# Swapping residues in an antibody against a Sphingomonadales secreted protein

The target is a secreted protein from Sphingomonadales bacteria, or possibly one domain of it. The site of interest combines helices, neighboring loops and a little strand.

Target sequence: MSRAMNLALPEAEVKQICLSQGVSISAIEPLHSGGTRLICTTPAGAEEMRLRLRSHIIDGAVTRHRFYRPPGAQGGY

Starting antibody Fv: VH: QVQLQESGPGLVKPSETLSLTCTVSGFSVTKYFLHWVRQAPGKGLEWLGVIYGNGNTRYNTPFTSRLTISVDTSKNQFSLKLSSVTAADTAVYYCARGDSPTADHWGQGTLVTVSS VL: EIVLTQSPDFQSVTPKEKVTITCRASQSVFIFLHWYQQKPDQSPKLLIKHISQSLSGIPSRFSGSGSGTDFTLTINSLEAEDAATYYCQQDYSNTYTFGQGTKLEIK

In silico complex, binder last:
Amino acid sequence: MSRAMNLALPEAEVKQICLSQGVSISAIEPLHSGGTRLICTTPAGAEEMRLRLRSHIIDGAVTRHRFYRPPGAQGGY
Amino acid sequence: QVQLQESGPGLVKPSETLSLTCTVSGFSVTKYFLHWVRQAPGKGLEWLGVIYGNGNTRYNTPFTSRLTISVDTSKNQFSLKLSSVTAADTAVYYCARGDSPTADHWGQGTLVTVSS
Amino acid sequence: EIVLTQSPDFQSVTPKEKVTITCRASQSVFIFLHWYQQKPDQSPKLLIKHISQSLSGIPSRFSGSGSGTDFTLTINSLEAEDAATYYCQQDYSNTYTFGQGTKLEIK
């Protein structure tokens, strides 16, 4: 299971949500095209966040900031 | 200063297409969630749809066949087209933006009347 | 579709009183419940997001609480300028919805 997702939410809100749900973040970055790329520490945490945030998932193409490359931040979303 | 302003015809004939533009200043349309919300006279707020990112859209279910929201990045504008209008589409139309799906800045609204 | 039902539809209130408005969702909206204020002849204004998160420039007398399906907007020590219609709104589902509104008037 991928640990990464692209979300139609600002980074600060994604951080607050993960904190409130006890989901550990491996990496998080803003997307240049709007929204946030989230990498959870575990696949289980990522699956929980995909369920809870399902209406905020960006399934299409996104634009990432060129220089920001945390470990595990792979994929086109 | 963040500002949003709706513009377009105030009167639209039944069966025609309602077309509105939101002109924004103080922010880029590519960085925010951009909403259209309407309010029939004396009634509550009704969310129509949102556009965000590089053209991702979500439309309220009753409008999925009639509604198109689009963005023009060169003009820093976004727009609404609602086809096949009836008297039930008479309302004040608001454009709004947010850095999340909540709407934290709103235009002043424009009344559109659908009448023969 | 998630239906939000507000209570009461209307309330006549006295300044300095505590006012409570409720919003009940037809199914869980998790934390994605927000409150808006609309004064007469004005555009809506976001007051509270994610149940209880206050926004810059919003008076501290406004607070939100609740969880899951039952949510409350509280105005501690009402002021005359708070006469408005209040709406709850959810964005948990792909179709965002507003409650029907609660109108507050000053006695």
């Amino acid at each position: 299971m991928s640990r990464a997702m692209n979300l139609a939410l600002p980074e600060a809100e994604v951080k607050q949500i993960c904190l409130s749900q006890g989901v550990s973040i491996s990496a998080i970055e803003p997307l240049h095209s709007g929204g946030t790329r989230l990498i959870c520490t575990t696949p289980a945490g990522a699956e929980e966040m995909r369920l809870r945030l399902r209406s905020h998932i960006i399934d299409g193409a996104v634009t990432r900031h060129r220089f920001y490359r945390p470990p595990g931040a792979q994929g086109g979303y | 200063q963040v500002q949003l302003q709706e513009s377009g015809p105030g009167l639209v004939k039944p069966s025609e297409t309602l077309s509105l533009t939101c002109t924004v200043s103080g922010f880029s349309v590519t960085k925010y969630f951009l909403h259209w919300v309407r309010q029939a006279p004396g009634k509550g707020l009704e969310w129509l749809g949102v556009i965000y990112g590089n053209g991702n859209t979500r439309y309220n279910t009753p409008f999925t066949s009639r509604l198109t929201i689009s963005v023009d990045t060169s003009k820093n504008q976004f727009s609404l087209k609602l086809s096949s209008v009836t008297a039930a589409d008479t309302a004040v139309y608001y454009c709004a933006r947010g850095d999340s799906p909540t709407a934290d800045h709103w235009g002043q609204g424009t009344l559109v009347t659908v009448s023969s | 579709e998630i239906v939000l039902t507000q209570s009461p539809d209307f309330q006549s209130v006295t300044p300095k009183e505590k006012v409570t408005i409720t919003c009940r969702a037809s199914q869980s909206v998790f934390i994605f419940l927000h409150w808006y204020q609309q004064k007469p002849d004005q555009s809506p204004k976001l007051l509270i997001k994610h149940i209880s998160q206050s926004l810059s420039g919003i008076p501290s007398r406004f607070s939100g609480s609740g969880s899951g399906t039952d949510f409350t907007l509280t105005i501690n020590s009402l002021e005359a300028e708070d006469a408005a219609t209040y709406y709850c709104q959810q964005d948990y589902s792909n179709t965002y919805t507003f409650g029907q509104g609660t109108k507050l008037e000053i006695k």

HC and LC mark the antibody's heavy and light chains, each numbered sequentially. Every structure and outcome here comes from comparing computationally predicted interfaces, and none is measured. Each mutant is judged against the working design, the best so far. Initially that is the starting Fv, which the model cannot place reliably on the target.

## Aspartate in place of HC Ser100

Ser100, in CDR-H3, has no dependable contacts to begin with. From what the model says, aspartate here likely diminishes binding. The mutant's placement is also uncertain, so contacts cannot explain why.

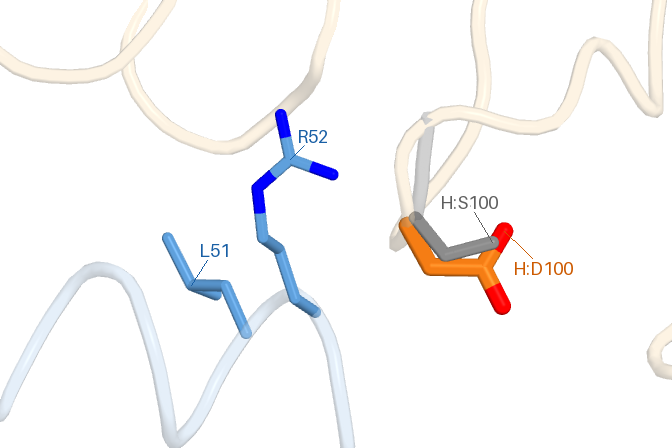
Aspartate (orange) in place of HC Ser100 (gray), with target Leu51 and Arg52 (blue) and the old binder laid onto the new pose. These views use one predicted model apiece and draw its polar contacts as dashes; the text goes by what most predictions agree on, which may be fewer bonds.

## Arginine in place of HC Asn56, isoleucine in place of HC Ser100

Neither Asn56, in CDR-H2, nor Ser100 has an established partner. Against the target, this mutant is predicted to perform worse than the working design. It finds no settled pose, and neither swap can be blamed separately.

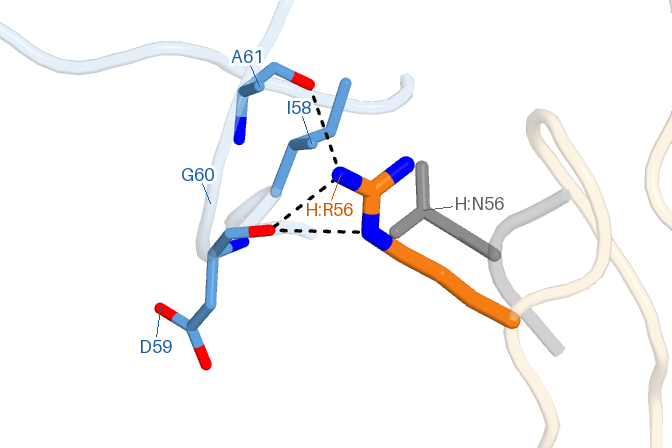
Arginine in place of HC Asn56, with target Ile58, Asp59, Gly60 and Ala61.

## Leucine in place of HC Asn54

This swap makes a polar CDR-H2 position, still without trustworthy contacts, hydrophobic. The predicted verdict: roughly affinity-neutral. The pose remains unresolved, and the starting Fv stays.

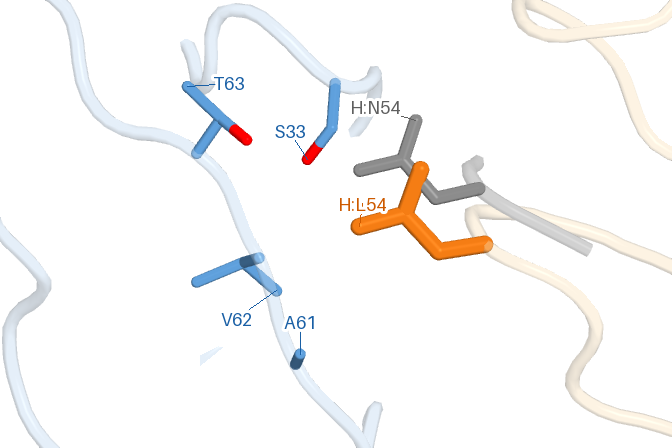
Leucine in place of HC Asn54, with target Ser33, Ala61, Val62 and Thr63.

## Serine in place of HC Thr30, leucine in place of HC Pro101

Thr30 lies in CDR-H1 and Pro101 in CDR-H3, neither with assignable contacts. According to the model, the pair likely enhances binding greatly, and both swaps enter the working design.

A credible pose appears, with HC Leu101 against target Ala8 and His56, and HC Ser30 grazing target His32 and Ser33. Replacing proline may free the loop while adding hydrophobic surface, though neither swap is tested alone.

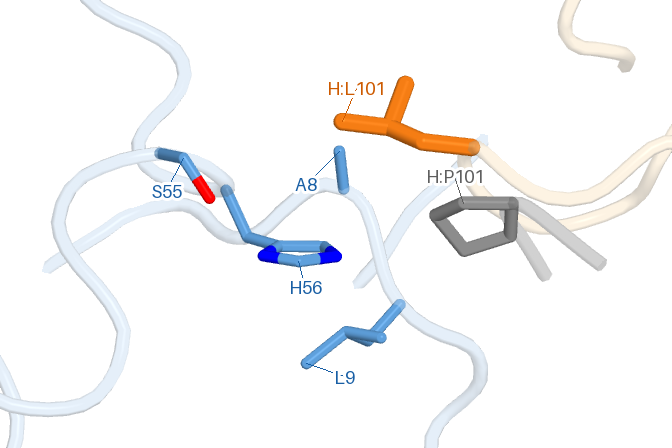
Leucine in place of HC Pro101, with target Ala8, Leu9, Ser55 and His56.

## Tyrosine in place of HC Asn56

Asn56 now rests on target Gly60 and hydrogen-bonds to the backbone there and at Ala61. The tyrosine mutant is predicted to fare far worse than the working design. The model can no longer place the antibody, perhaps because a bulky ring fits poorly so near the target's backbone.

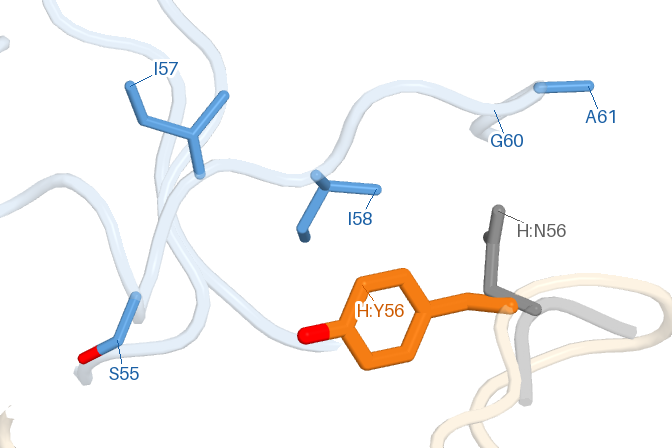
Tyrosine in place of HC Asn56, laid onto the earlier pose, with target Ile58, Gly60 and Ala61.

## Tyrosine in place of LC Phe32

Phe32, in CDR-L1, sits against target Leu53 and His56. The computed verdict on tyrosine: strongly affinity-reducing. No reliable pose survives. Tyrosine adds only a hydroxyl, suggesting that this spot lacks either room or a polar partner for it.

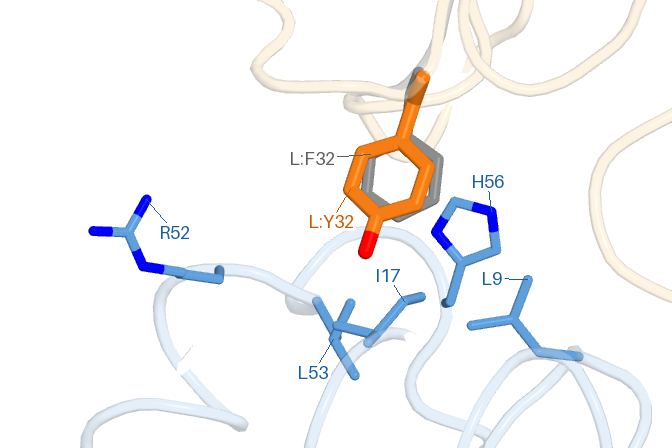
Tyrosine in place of LC Phe32, laid onto the earlier pose, with target Ile17, Leu53 and His56.

## Serine in place of HC Lys31

Lys31, in CDR-H1, only brushes target His32, Ser33 and Gly34. The model indicates that serine likely enhances binding by a large margin, so it is carried forward.

HC Ser31 hydrogen-bonds to the backbone of target His32, and HC Phe33 gains contact with target Ile58. HC Asn54 trades its bond to target Thr63 for bonds to the backbone of Asp59 and Ala61, while HC Asn56 loses its Gly60 packing and Ala61 bond. A short polar side chain plausibly lets both loops settle better than a long lysine does.

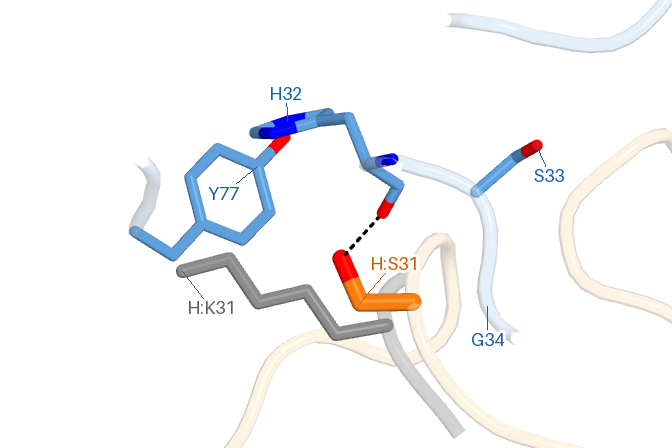
Serine in place of HC Lys31, with target His32, Ser33, Gly34 and Tyr77.

## Lysine in place of LC His50, valine in place of LC Tyr92

His50, in CDR-L2, leans on target Glu13, while the backbone of Tyr92, in CDR-L3, hydrogen-bonds to target Ser55. In the prediction, this mutant performs far worse than the working design and has no dependable pose. Lysine might seem suited to glutamate, but it could crowd LC Lys49, or branched valine could distort its loop. The effects cannot be separated.

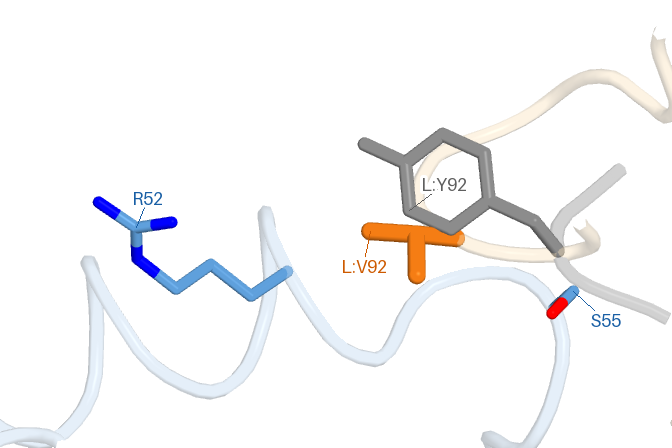
Valine in place of LC Tyr92, with target Arg52 and Ser55.

## Threonine in place of LC Asp91

Asp91, in CDR-L3, hydrogen-bonds to target His56 and, through its own backbone, to target Ser55. The predicted effect of threonine: sharply affinity-reducing. The placement becomes uncertain, possibly because a neutral, branched side chain cannot reproduce the carboxylate's bond to histidine.

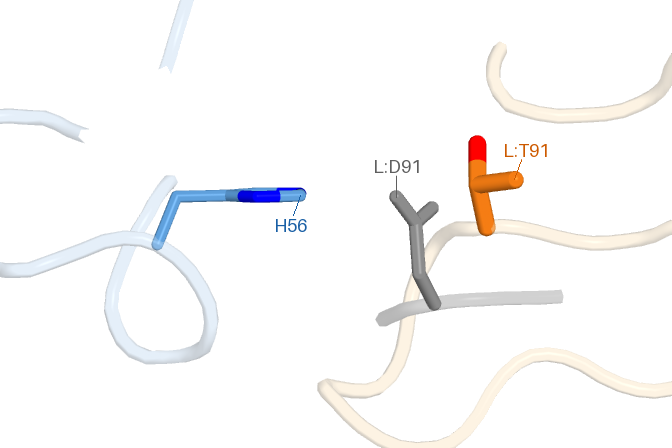
Threonine in place of LC Asp91, with target His56.

## Tryptophan in place of HC Arg58, aspartate in place of LC Tyr92

Both old residues hydrogen-bond with target Ser55: Arg58, in CDR-H2, reaches its backbone, and Tyr92 uses its own. From what the model says, the pair likely diminishes binding severely. No convincing pose remains. Tryptophan may be a poor substitute for a flexible hydrogen-bond donor, but this mutant alone cannot apportion blame.

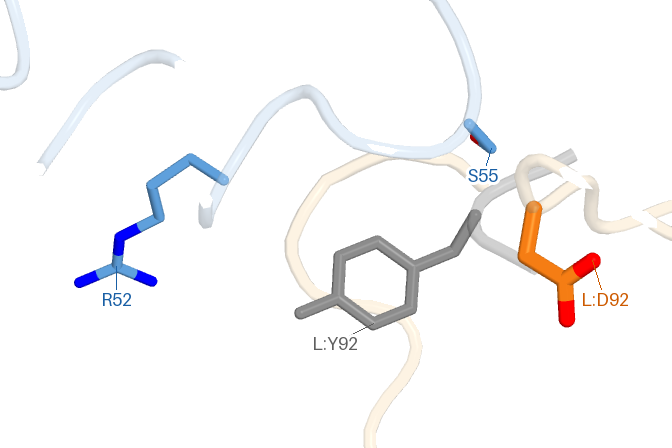
Aspartate in place of LC Tyr92, laid onto the earlier pose, with target Arg52 and Ser55.

## Tyrosine in place of HC Asp99, arginine in place of HC Leu101

In CDR-H3, Asp99 touches target Pro10, and Leu101 meets target Ala8 and His56. This mutant is predicted to fall far below the working design.

HC Tyr99 merely skims target Pro10 and Gly35. HC Arg101 keeps leucine's partners, contacts target Ser55 and bonds to its backbone. HC Gly53 and Arg58 also gain bonds to the target backbone, at Ser33 and Ile57 respectively. Looser packing on Pro10 or the cost of burying arginine may outweigh these extra hydrogen bonds.

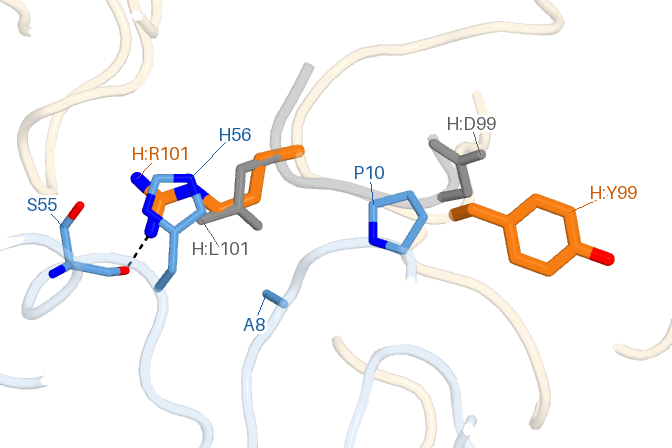
Arginine in place of HC Leu101 and tyrosine in place of HC Asp99, with target Ala8, Pro10, Ser55 and His56.

## Glutamate in place of HC Asn56

At this stage, Asn56 hydrogen-bonds to the backbone of target Asp59. The computed verdict on glutamate: about affinity-neutral, so asparagine stays.

HC Glu56 lies against target Asp59 and bonds to the backbone there and at Gly60. However, it brings like charges together, HC Asp99 sits near target Glu13, and HC Asn54 loses its Asp59 bond. Gains and costs probably cancel.

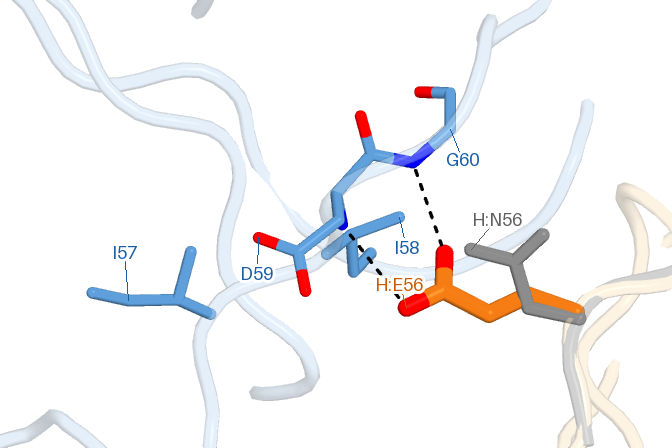
Glutamate in place of HC Asn56, with target Ile57, Ile58, Asp59 and Gly60.

## Asparagine in place of LC Lys49

Lys49, a framework residue, forms a salt bridge with target Glu13. The asparagine mutant is predicted to do far worse than the working design. LC Asn49 still hydrogen-bonds to Glu13, which suggests that the positive charge is what matters.

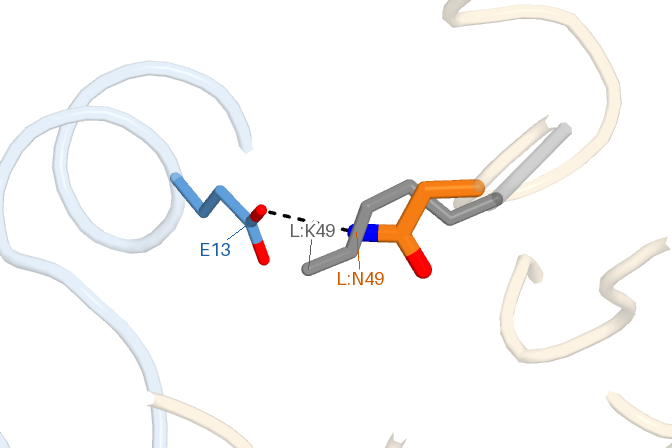
Asparagine in place of LC Lys49, with target Glu13.

## Valine in place of HC Asp99

Asp99, resting on target Pro10, now changes alone. The model suggests that valine likely diminishes binding greatly.

Valine still meets Pro10, but HC Phe33 loses target Ile58, and HC Asn54 exchanges its bonds to the target backbone for one to Thr63. HC Gly53 and Asn56 gain bonds to target Ser33 and Gly60 respectively. Aspartate may help organize the heavy-chain loops, which would also fit the earlier mutant with tyrosine here.

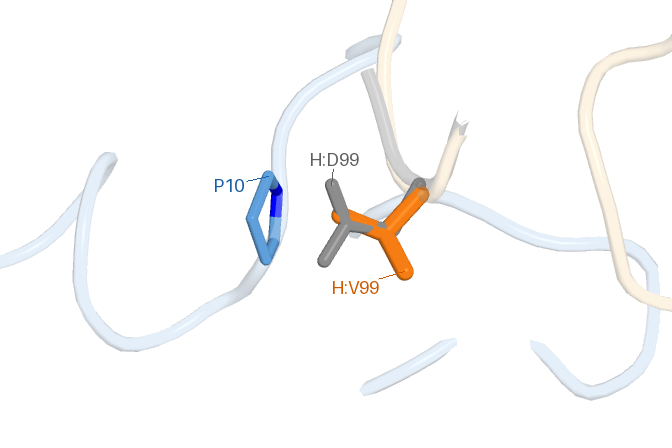
Valine in place of HC Asp99, with target Pro10.

## Phenylalanine in place of HC Tyr52, aspartate in place of LC Tyr92

Tyr52, in CDR-H2, lies against target Ile58, and the backbone of Tyr92 bonds to target Ser55. The prediction for the pair: affinity-enhancing. Both swaps are kept.

HC Phe52 retains the Ile58 contact, LC Asp92 trades the Ser55 bond for a salt bridge with target Arg54, and HC Arg58 gains a bond to the backbone of target Ile57. The salt bridge may help, though neither swap is isolated. Since aspartate is accommodated here, tryptophan in place of HC Arg58 becomes the likelier cause of that earlier pairing's decline.

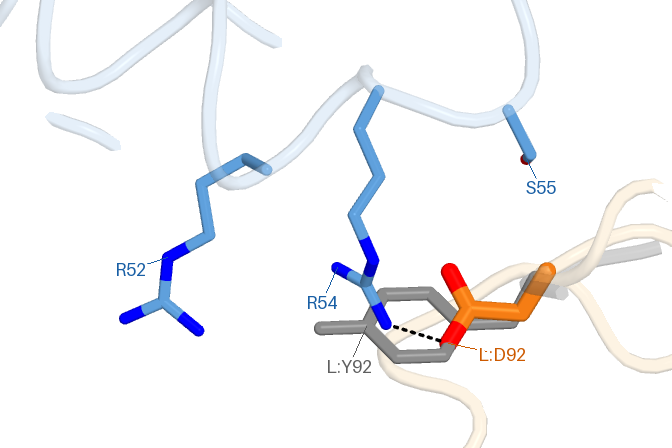
Aspartate in place of LC Tyr92, with target Arg52, Arg54 and Ser55.

## The resulting design

The best design carries HC Ser30, Ser31, Phe52 and Leu101, plus LC Asp92. Its interface is confidently modelled, and it is predicted to bind far better than the starting Fv.

Final sequence: VH: QVQLQESGPGLVKPSETLSLTCTVSGFSVSSYFLHWVRQAPGKGLEWLGVIFGNGNTRYNTPFTSRLTISVDTSKNQFSLKLSSVTAADTAVYYCARGDSLTADHWGQGTLVTVSS VL: EIVLTQSPDFQSVTPKEKVTITCRASQSVFIFLHWYQQKPDQSPKLLIKHISQSLSGIPSRFSGSGSGTDFTLTINSLEAEDAATYYCQQDDSNTYTFGQGTKLEIK

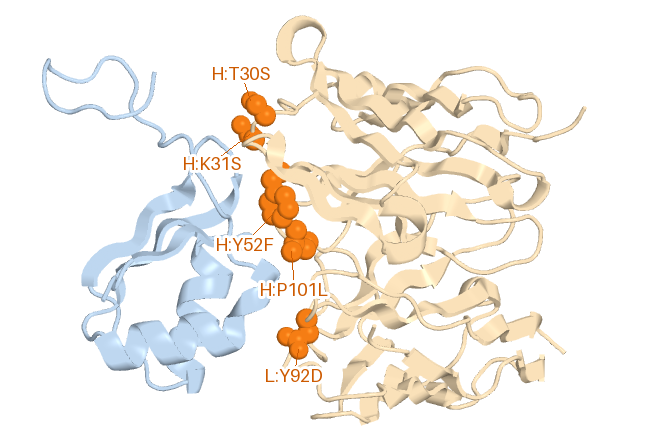
The final complex, with the target pale blue, the binder pale orange and side chains that differ from the start as orange spheres.

## What this target wants from a binder

The predictions favor nonpolar packing around target His56 and Ile58, supplied by LC Phe32 and HC Leu101 at the former and HC Phe33 and Phe52 at the latter. LC Phe30 and Ile31 cover target Ile17, though they, like HC Phe33, are never varied.

Exposed target backbone suits hydrogen-bonding side chains: a small serine at HC 31, asparagines at HC 54 and 56 (where glutamate is also tolerated), and arginine at HC 58. The favored polar pairings are LC Lys49 with target Glu13, LC Asp91 with target His56 and, less certainly, LC Asp92 with target Arg54. Aspartate remains preferred at HC 99 despite the like charge of nearby target Glu13.

The predictions argue against tyrosine at LC 32 or HC 56, a long lysine at HC 31, and giving up the charged residues at LC 49, LC 91 or HC 99.